# Designing a minibinder against an Actinomycetes universal stress protein

## The starting design

The starting design was a 71-residue minibinder that lay against a universal stress protein from Actinomycetes, using a strand, a helix and nearby loops. All structures and binding outcomes described here were computed rather than measured.

Target sequence: MTVAVAYDAKPEGRAAVEAALEWAGLHETSVVVLHVEETGRAGTAGVAATPAAVRAVETQIETIAASRLGQPAPTWSVVSSTAAGDVASILLQLAAKSGAELLVVGSRRRSEIGKFFLGRVAQRVLLDSPVPVLVVKTE

Starting binder sequence: RRRDYAPIRRVRVRLPGQPRTVFQVEGRPDEGESDEDLIDFAADILRQLRESRGLPSDEEYRIVVEDVFRR

Here is the predicted structure of the unmutated complex.
Amino acid sequence: MTVAVAYDAKPEGRAAVEAALEWAGLHETSVVVLHVEETGRAGTAGVAATPAAVRAVETQIETIAASRLGQPAPTWSVVSSTAAGDVASILLQLAAKSGAELLVVGSRRRSEIGKFFLGRVAQRVLLDSPVPVLVVKTE
Amino acid sequence: RRRDYAPIRRVRVRLPGQPRTVFQVEGRPDEGESDEDLIDFAADILRQLRESRGLPSDEEYRIVVEDVFRR
Repeated sequence: MTVAVAYDAKPEGRAAVEAALEWAGLHETSVVVLHVEETGRAGTAGVAATPAAVRAVETQIETIAASRLGQPAPTWSVVSSTAAGDVASILLQLAAKSGAELLVVGSRRRSEIGKFFLGRVAQRVLLDSPVPVLVVKTE
Repeated sequence: RRRDYAPIRRVRVRLPGQPRTVFQVEGRPDEGESDEDLIDFAADILRQLRESRGLPSDEEYRIVVEDVFRR
């Protein structure tokens, strides 16, 4: 069993990964981190990201996993692909290919209102995901 | 008498008459989050989804919030 998580280097992306790791630890499952690298070149959309781009994301995930004191890290991996402006479509394709049964996405806190904002990519994912979506708060 | 004193851990949102979950949210009561805070979070996400589709509130996205209370 695998949990997928949509990740970027923003606070909501980090919060999503933290929640996915916690979920996977509690349910004894593995995590696949879905990353989309935006490009300015339409002809390169949907192509696997370079090994260097993947390693950069892996380093970020390793830092997040290490910050979870006292908890054994579940097995996790990174899948990264490119997009030219249609990040949600690529993310959904990665989620479908992953075989995951749950997809985790983050939300962003509005600082002055105390309410949460769901970005356009996340909204598309919630509406079009082939699997249930867990929406998480930022801290 | 045993009551449902356990805090809400999960809220699932579905379309009316459909078994599939559109989305779910999970509570963190051990970090001080109340049941009301979790329900409000789910409602806020739902409102944003309805607004993003430009749909009226009542027909195509009639969402049922289900709480799992047991214990």

The binder's second strand ran alongside a target strand, with binder Gln24 pairing backbone to backbone with target Val133 and Val135. Next to it, binder Phe23 rested on target Leu126 and Val135. The binder's helix presented Phe41, Asp44, Ile45 and Gln48 to the target loop from Lys115 to Leu118, while its Leu49 and Ser52 met the target helix around Gln123. At the edges, binder Arg28 and Glu33 formed salt bridges with target Glu22 and Lys137, respectively.

Each mutant carried one edit to the binder and was compared with the parent, meaning the best design up to that point.

## The paired strand and the helix face

The first edit changed glutamine 24 to leucine. Besides pairing with the target strand, the glutamine had packed against target Leu134. The edit did not appreciably move predicted binding, and the parent stayed. Leucine kept both the backbone hydrogen bonds and the packing, which suggested that the glutamine's side-chain amide was dispensable.

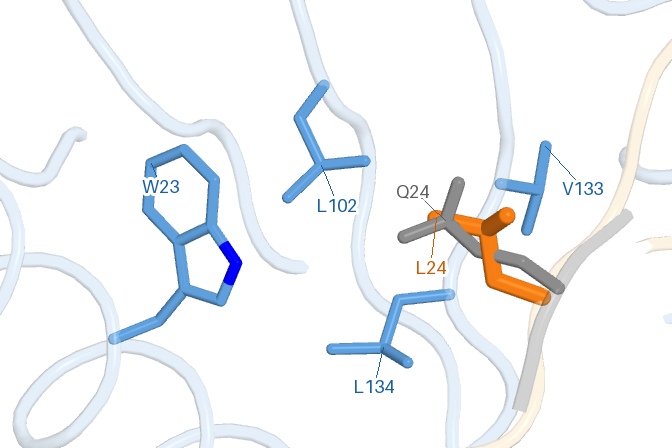
Glutamine 24 to leucine near target Trp23, Leu102, Val133 and Leu134, with the old side chain in gray, the new one in orange and target residues in blue. Throughout, dashed lines are the polar contacts of just the one model drawn; some don't hold up in repeat predictions, and the text doesn't count them.

On the binder's helix, phenylalanine 41 was changed to leucine. Its ring had touched target Ser107, Phe116, Val135, Val136 and Lys137. With leucine introduced, predicted affinity fell sharply, and the edit was dropped. The mutant could not be placed reliably on the target. Leucine is hydrophobic but smaller, and probably could not span the space between the target's loop and strand as the ring had.

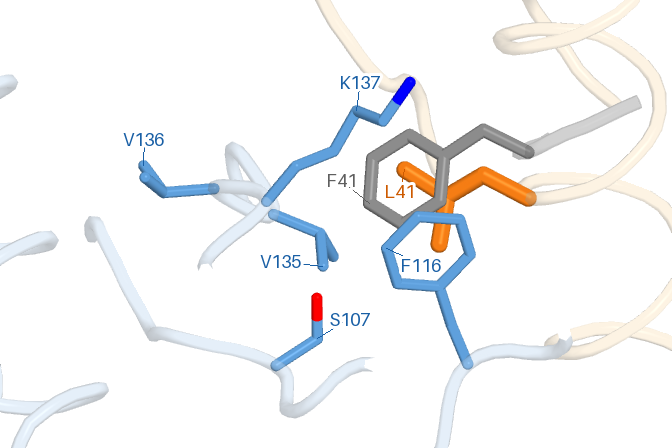
Phenylalanine 41 to leucine, with target Ser107, Phe116, Val135, Val136 and Lys137.

Back on the strand, phenylalanine 23, which lay on target Leu126 and Val135, was changed to lysine. This mutant looked like a far worse binder than the parent in the prediction and was set aside. No dependable bound arrangement emerged. The likely cost was twofold: the ring's packing was lost, and a charge was brought to a nonpolar patch.

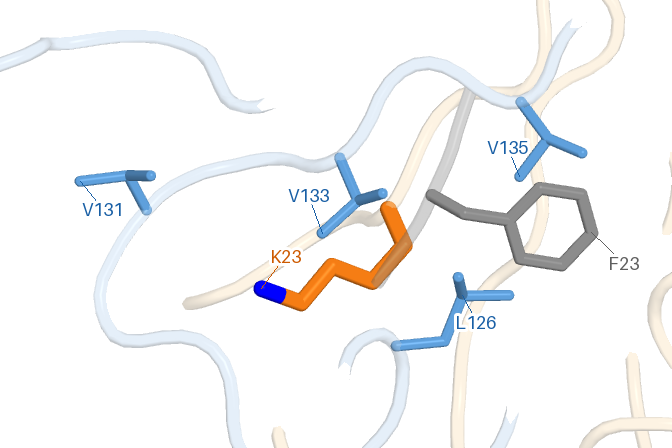
Phenylalanine 23 to lysine, overlaid on the parent's pose, with target Leu126, Val131, Val133 and Val135.

Glutamine 48 to glutamate altered a helix residue that had hydrogen bonded to the backbone of target Phe116 and Leu118 and packed on Phe117. The affinity prediction came out far lower, so glutamine stayed. The mutant's position on the target was uncertain. Glutamate has nearly the same shape, but its charged carboxylate cannot donate hydrogen bonds as an amide does, which may have made it a poor partner for the loop's backbone.

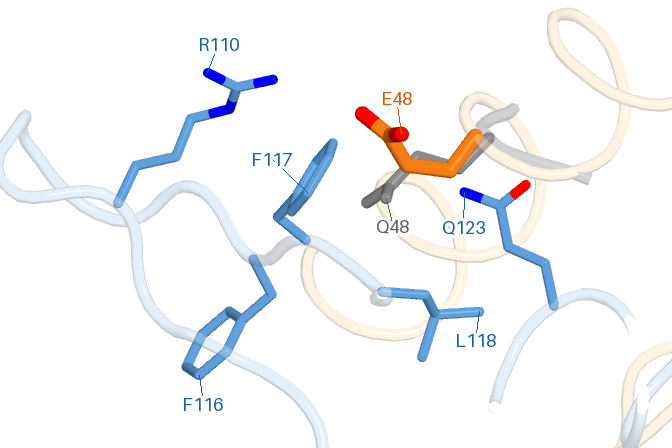
Glutamine 48 to glutamate, with target Arg110, Phe116, Phe117, Leu118 and Gln123.

Glutamine 24, the strand-pairing residue against target Leu134, was next changed to arginine. This edit severely impaired predicted binding and was not kept. It gave no trustworthy complex to inspect. Since glutamine and leucine had both been accommodated, arginine's charge or extra length probably fitted badly on the hydrophobic surface around Leu134.

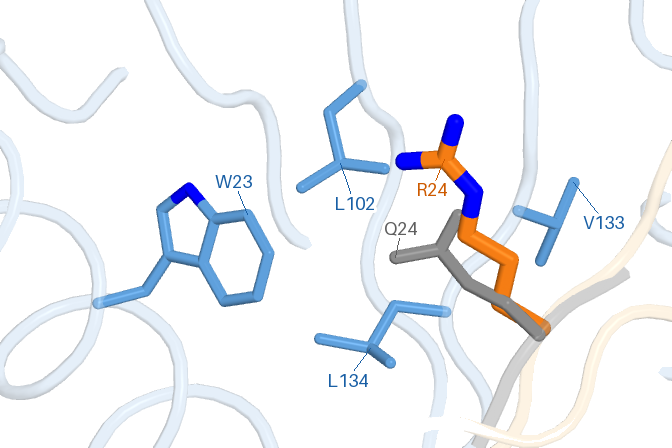
Glutamine 24 to arginine, with target Trp23, Leu102, Val133 and Leu134.

Phenylalanine 41 to glutamine put a polar side chain where the ring had met target Ser107, Phe116 and the stretch from Val135 to Lys137. Computed affinity dropped steeply, and the parent was retained. Again the binder found no convincing placement. Like leucine, glutamine lacks a broad aromatic face, and burying its amide may have added a further penalty.

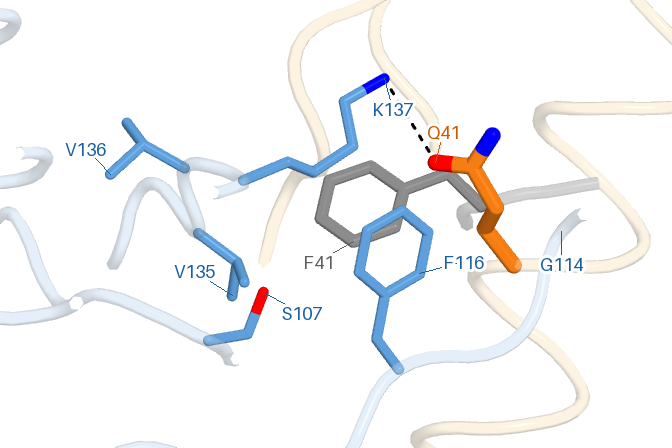
Glutamine 41 in place of phenylalanine, with target Ser107, Gly114, Phe116, Val135, Val136 and Lys137.

Glutamine 48 to asparagine shortened the side chain that had engaged target Phe116, Phe117 and Leu118. The mutant was predicted to be a better binder and became the parent. Asn48 kept the packing on Phe117 and the bond to the Leu118 backbone, but traded the Phe116 bond for one to target Gln123. Binder Asp44 now packed on target Phe116, and binder Ile45 on Phe116 and Phe117, while binder Glu26 lost its packing on target Trp23. The shorter side chain plausibly let the helix settle closer to the loop while keeping the neutral amide that glutamate had lacked.

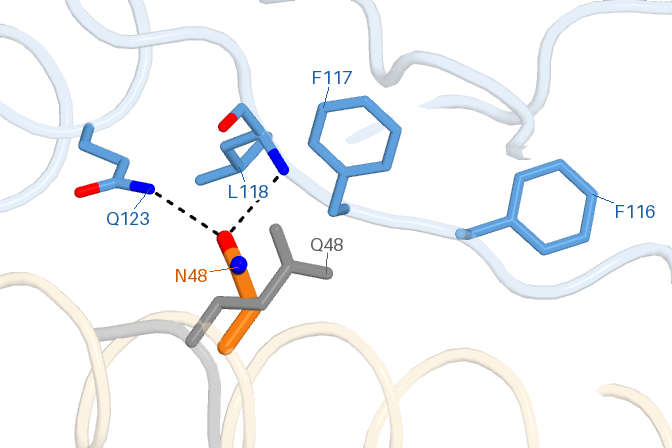
Glutamine 48 to asparagine, with target Phe116, Phe117, Leu118 and Gln123.

## The binder's loops and helix

Glutamine 18 to histidine changed a loop residue that had no lasting contact with the target. The affinity prediction came out essentially level, and the edit was not adopted. Histidine made no steady contact either, so the exchange presumably took place too far from the interface to matter.

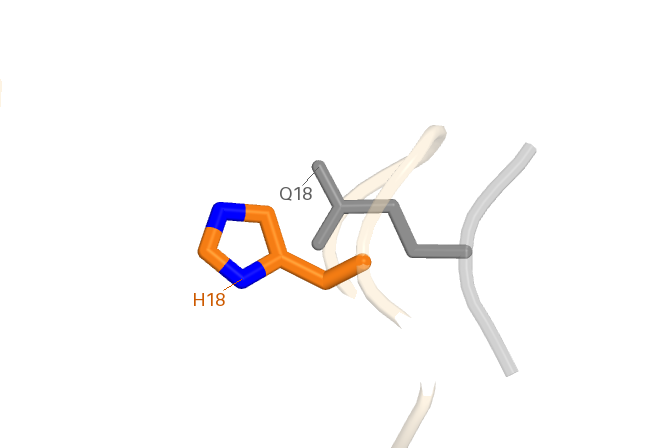
Glutamine 18 to histidine, with the parent overlaid on the mutant's pose and no target residue close enough to draw.

In the loop leading to the helix, glutamate 33 had formed a salt bridge with target Lys137. Changing it to proline greatly weakened predicted binding, and glutamate was kept. The bound pose could no longer be assigned with confidence. Proline removes the charge and also restricts the backbone, so the lost bridge, a distorted loop or both could have been responsible.

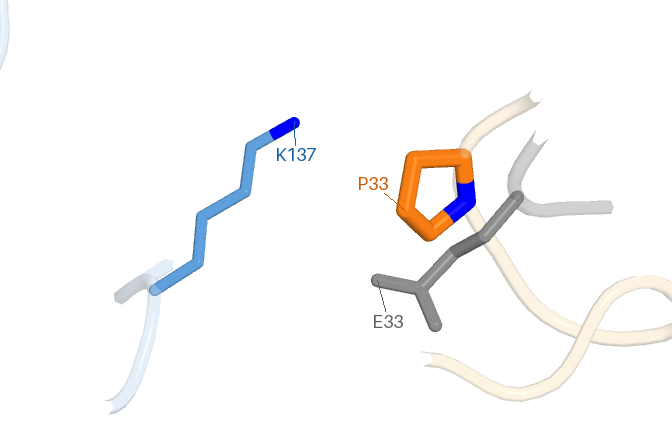
Glutamate 33 to proline, with target Lys137.

Isoleucine 45, nestled among target Phe116, Phe117, Leu118 and Val135, was changed to tryptophan. With this edit, modelled affinity fell a long way, and the parent stood. No reliable complex was obtained. Isoleucine was already closely surrounded, and the much larger indole probably could not fit without pushing the helix away.

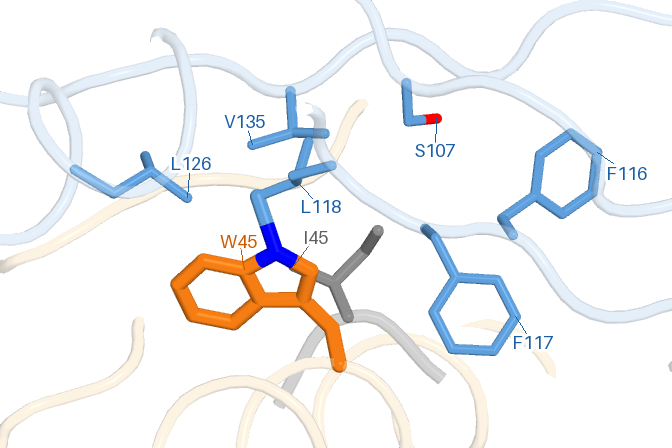
Isoleucine 45 to tryptophan, with target Ser107, Phe116, Phe117, Leu118, Leu126 and Val135.

Phenylalanine 41 to isoleucine placed a branched side chain at the ring's site against target Ser107, Phe116, Val135, Val136 and Lys137. In the prediction this was a much poorer binder than the parent, and it was discarded. It too lacked a well-defined pose. Taken with leucine and glutamine, the result suggested that the site needed the ring's size and flat shape, and that hydrophobicity alone was insufficient.

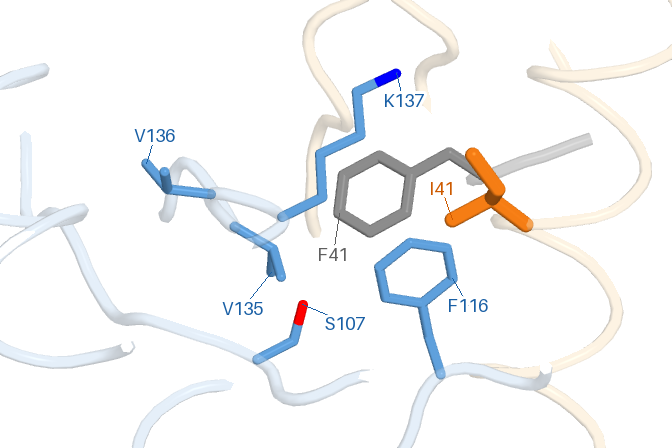
Phenylalanine 41 to isoleucine, with target Ser107, Phe116, Val135, Val136 and Lys137.

Alanine 43 to leucine enlarged a helix residue that had not steadily touched the target. The affinity prediction went up, and this mutant became the parent, carrying Asn48 with it. Leu43 also stayed clear of the target, so the contacts did not explain the gain. Better packing within the binder was one untested possibility.

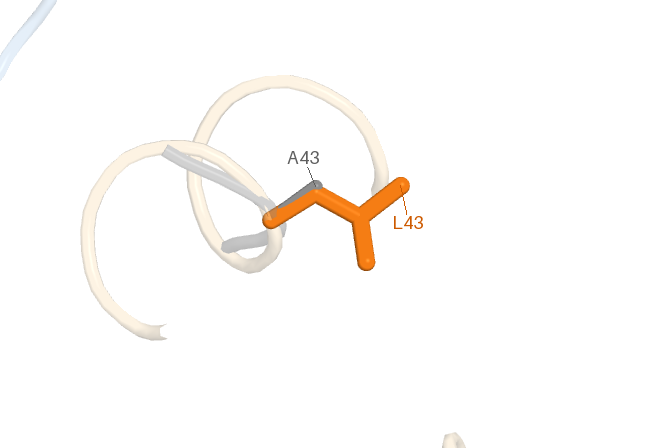
Alanine 43 to leucine, with no target residue near enough to be shown.

## The rim and the strand

Just past the helix, glycine 54, which had no regular target contact, was changed to phenylalanine. The edit left predicted binding about where it was and was not carried forward. The new ring did pack on target Gln123, Arg124 and Leu127. That surface may have been too exposed to repay burial, or the gain may have been offset by losing glycine's backbone freedom.

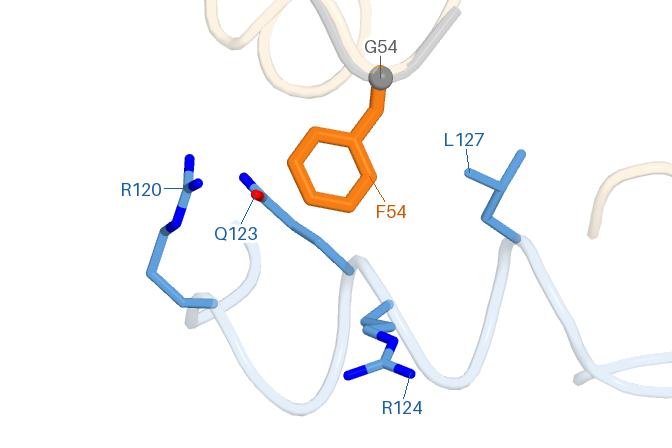
Glycine 54 to phenylalanine, with target Arg120, Gln123, Arg124 and Leu127.

Glutamine 18 to histidine was tried again, now on the parent containing Leu43, where the glutamine still made no steady target contact. Predicted affinity held steady, and the parent was unchanged. This time histidine grazed target Leu127, apparently too lightly to count.

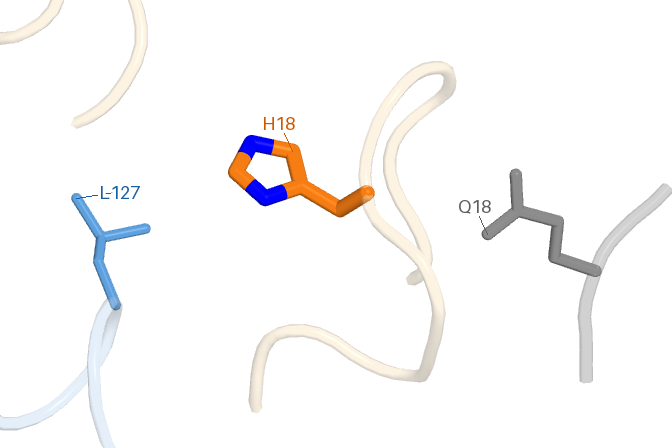
Glutamine 18 to histidine near target Leu127, with the parent overlaid on the mutant's pose.

Arginine 70 to isoleucine changed a residue on the binder's third strand that had not consistently reached the target. The mutant looked neither better nor worse than the parent in the prediction, so arginine remained. Ile70 packed on target Leu26, and binder Arg53 picked up packing on target Gln123. As at position 54, extra contact at the rim seemed to add little.

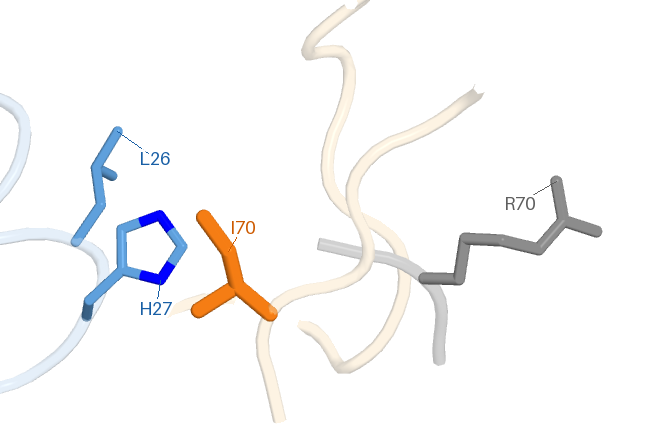
Arginine 70 to isoleucine near target Leu26 and His27, with the parent superposed on the mutant's pose.

On the pairing strand, valine 25, which in this parent packed on target Val135, was changed to methionine. The affinity prediction came out lower, and the edit was dropped. Methionine still touched Val135, so no lost contact accounted for the decline. Valine's compact, beta-branched shape favors strands and may have supported this one better than a long, flexible side chain.

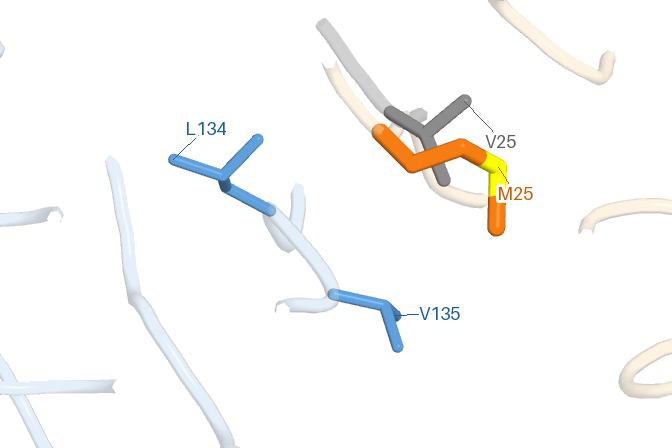
Valine 25 to methionine, with target Leu134 and Val135.

Threonine 21 to alanine trimmed a residue in the loop before the pairing strand that had no persistent target contact. The edit improved predicted binding and was kept. Ala21 made no steady contact itself, but its binder neighbor Arg20 gained packing on target Val131 and hydrogen bonds to the backbone of Ser129 and Pro130, the latter also seen in the starting design. The smaller residue may have let the loop present Arg20 more favorably.

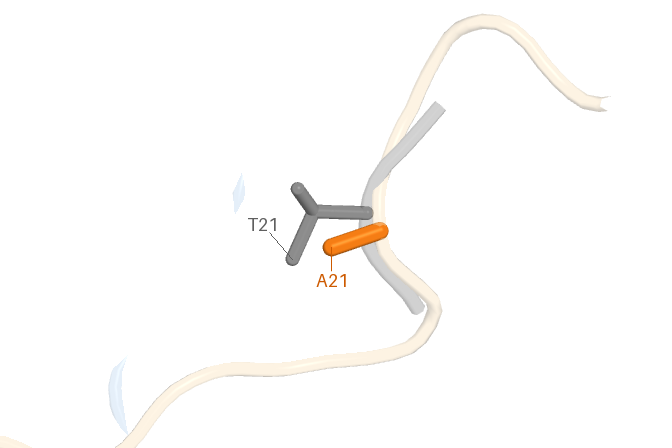
Threonine 21 to alanine, with no target residue within drawing range.

## The resulting design

The best design overall combined glutamine 48 to asparagine, alanine 43 to leucine and threonine 21 to alanine. It was predicted to bind far better than the starting design, with a confidently modelled interface.

Final binder sequence: RRRDYAPIRRVRVRLPGQPRAVFQVEGRPDEGESDEDLIDFALDILRNLRESRGLPSDEEYRIVVEDVFRR

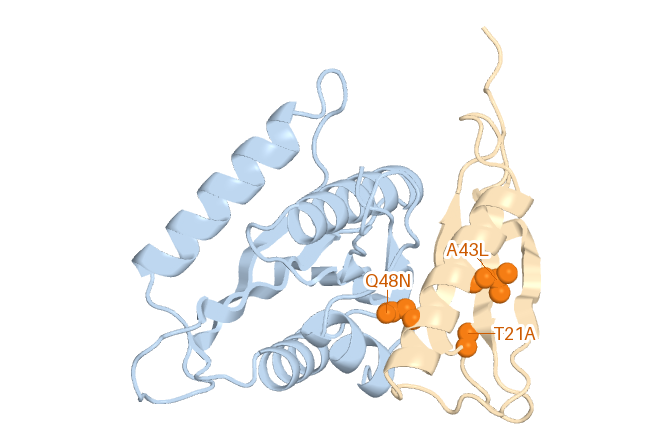
The whole final complex, with the target in pale blue, the binder in pale orange and the side chains that differ from the start as orange spheres.

## What this target wants from a binder

The predictions favored a strand paired with target Val133 and Val135, next to a helix seated against the target loop from Lys115 to Leu118. On the binder's strand, they favored phenylalanine at 23 over lysine, uncharged glutamine or leucine at 24 over arginine, and compact valine at 25 over methionine.

On the binder's helix, they favored the aromatic ring at 41, where every smaller replacement tried fared far worse, and isoleucine at 45 over bulky tryptophan. Position 48 did best with a short, neutral amide linking the target's Leu118 backbone and Gln123, and poorly with glutamate.

Outside this core, the predictions favored leucine at binder position 43 and alanine at 21, the latter beside an Arg20 that engaged the target from Ser129 to Pro132. They argued against proline at 33, although the Glu33 salt bridge was not among the final design's contacts. Added hydrophobic contacts at rim positions 54 and 70 brought no clear predicted benefit.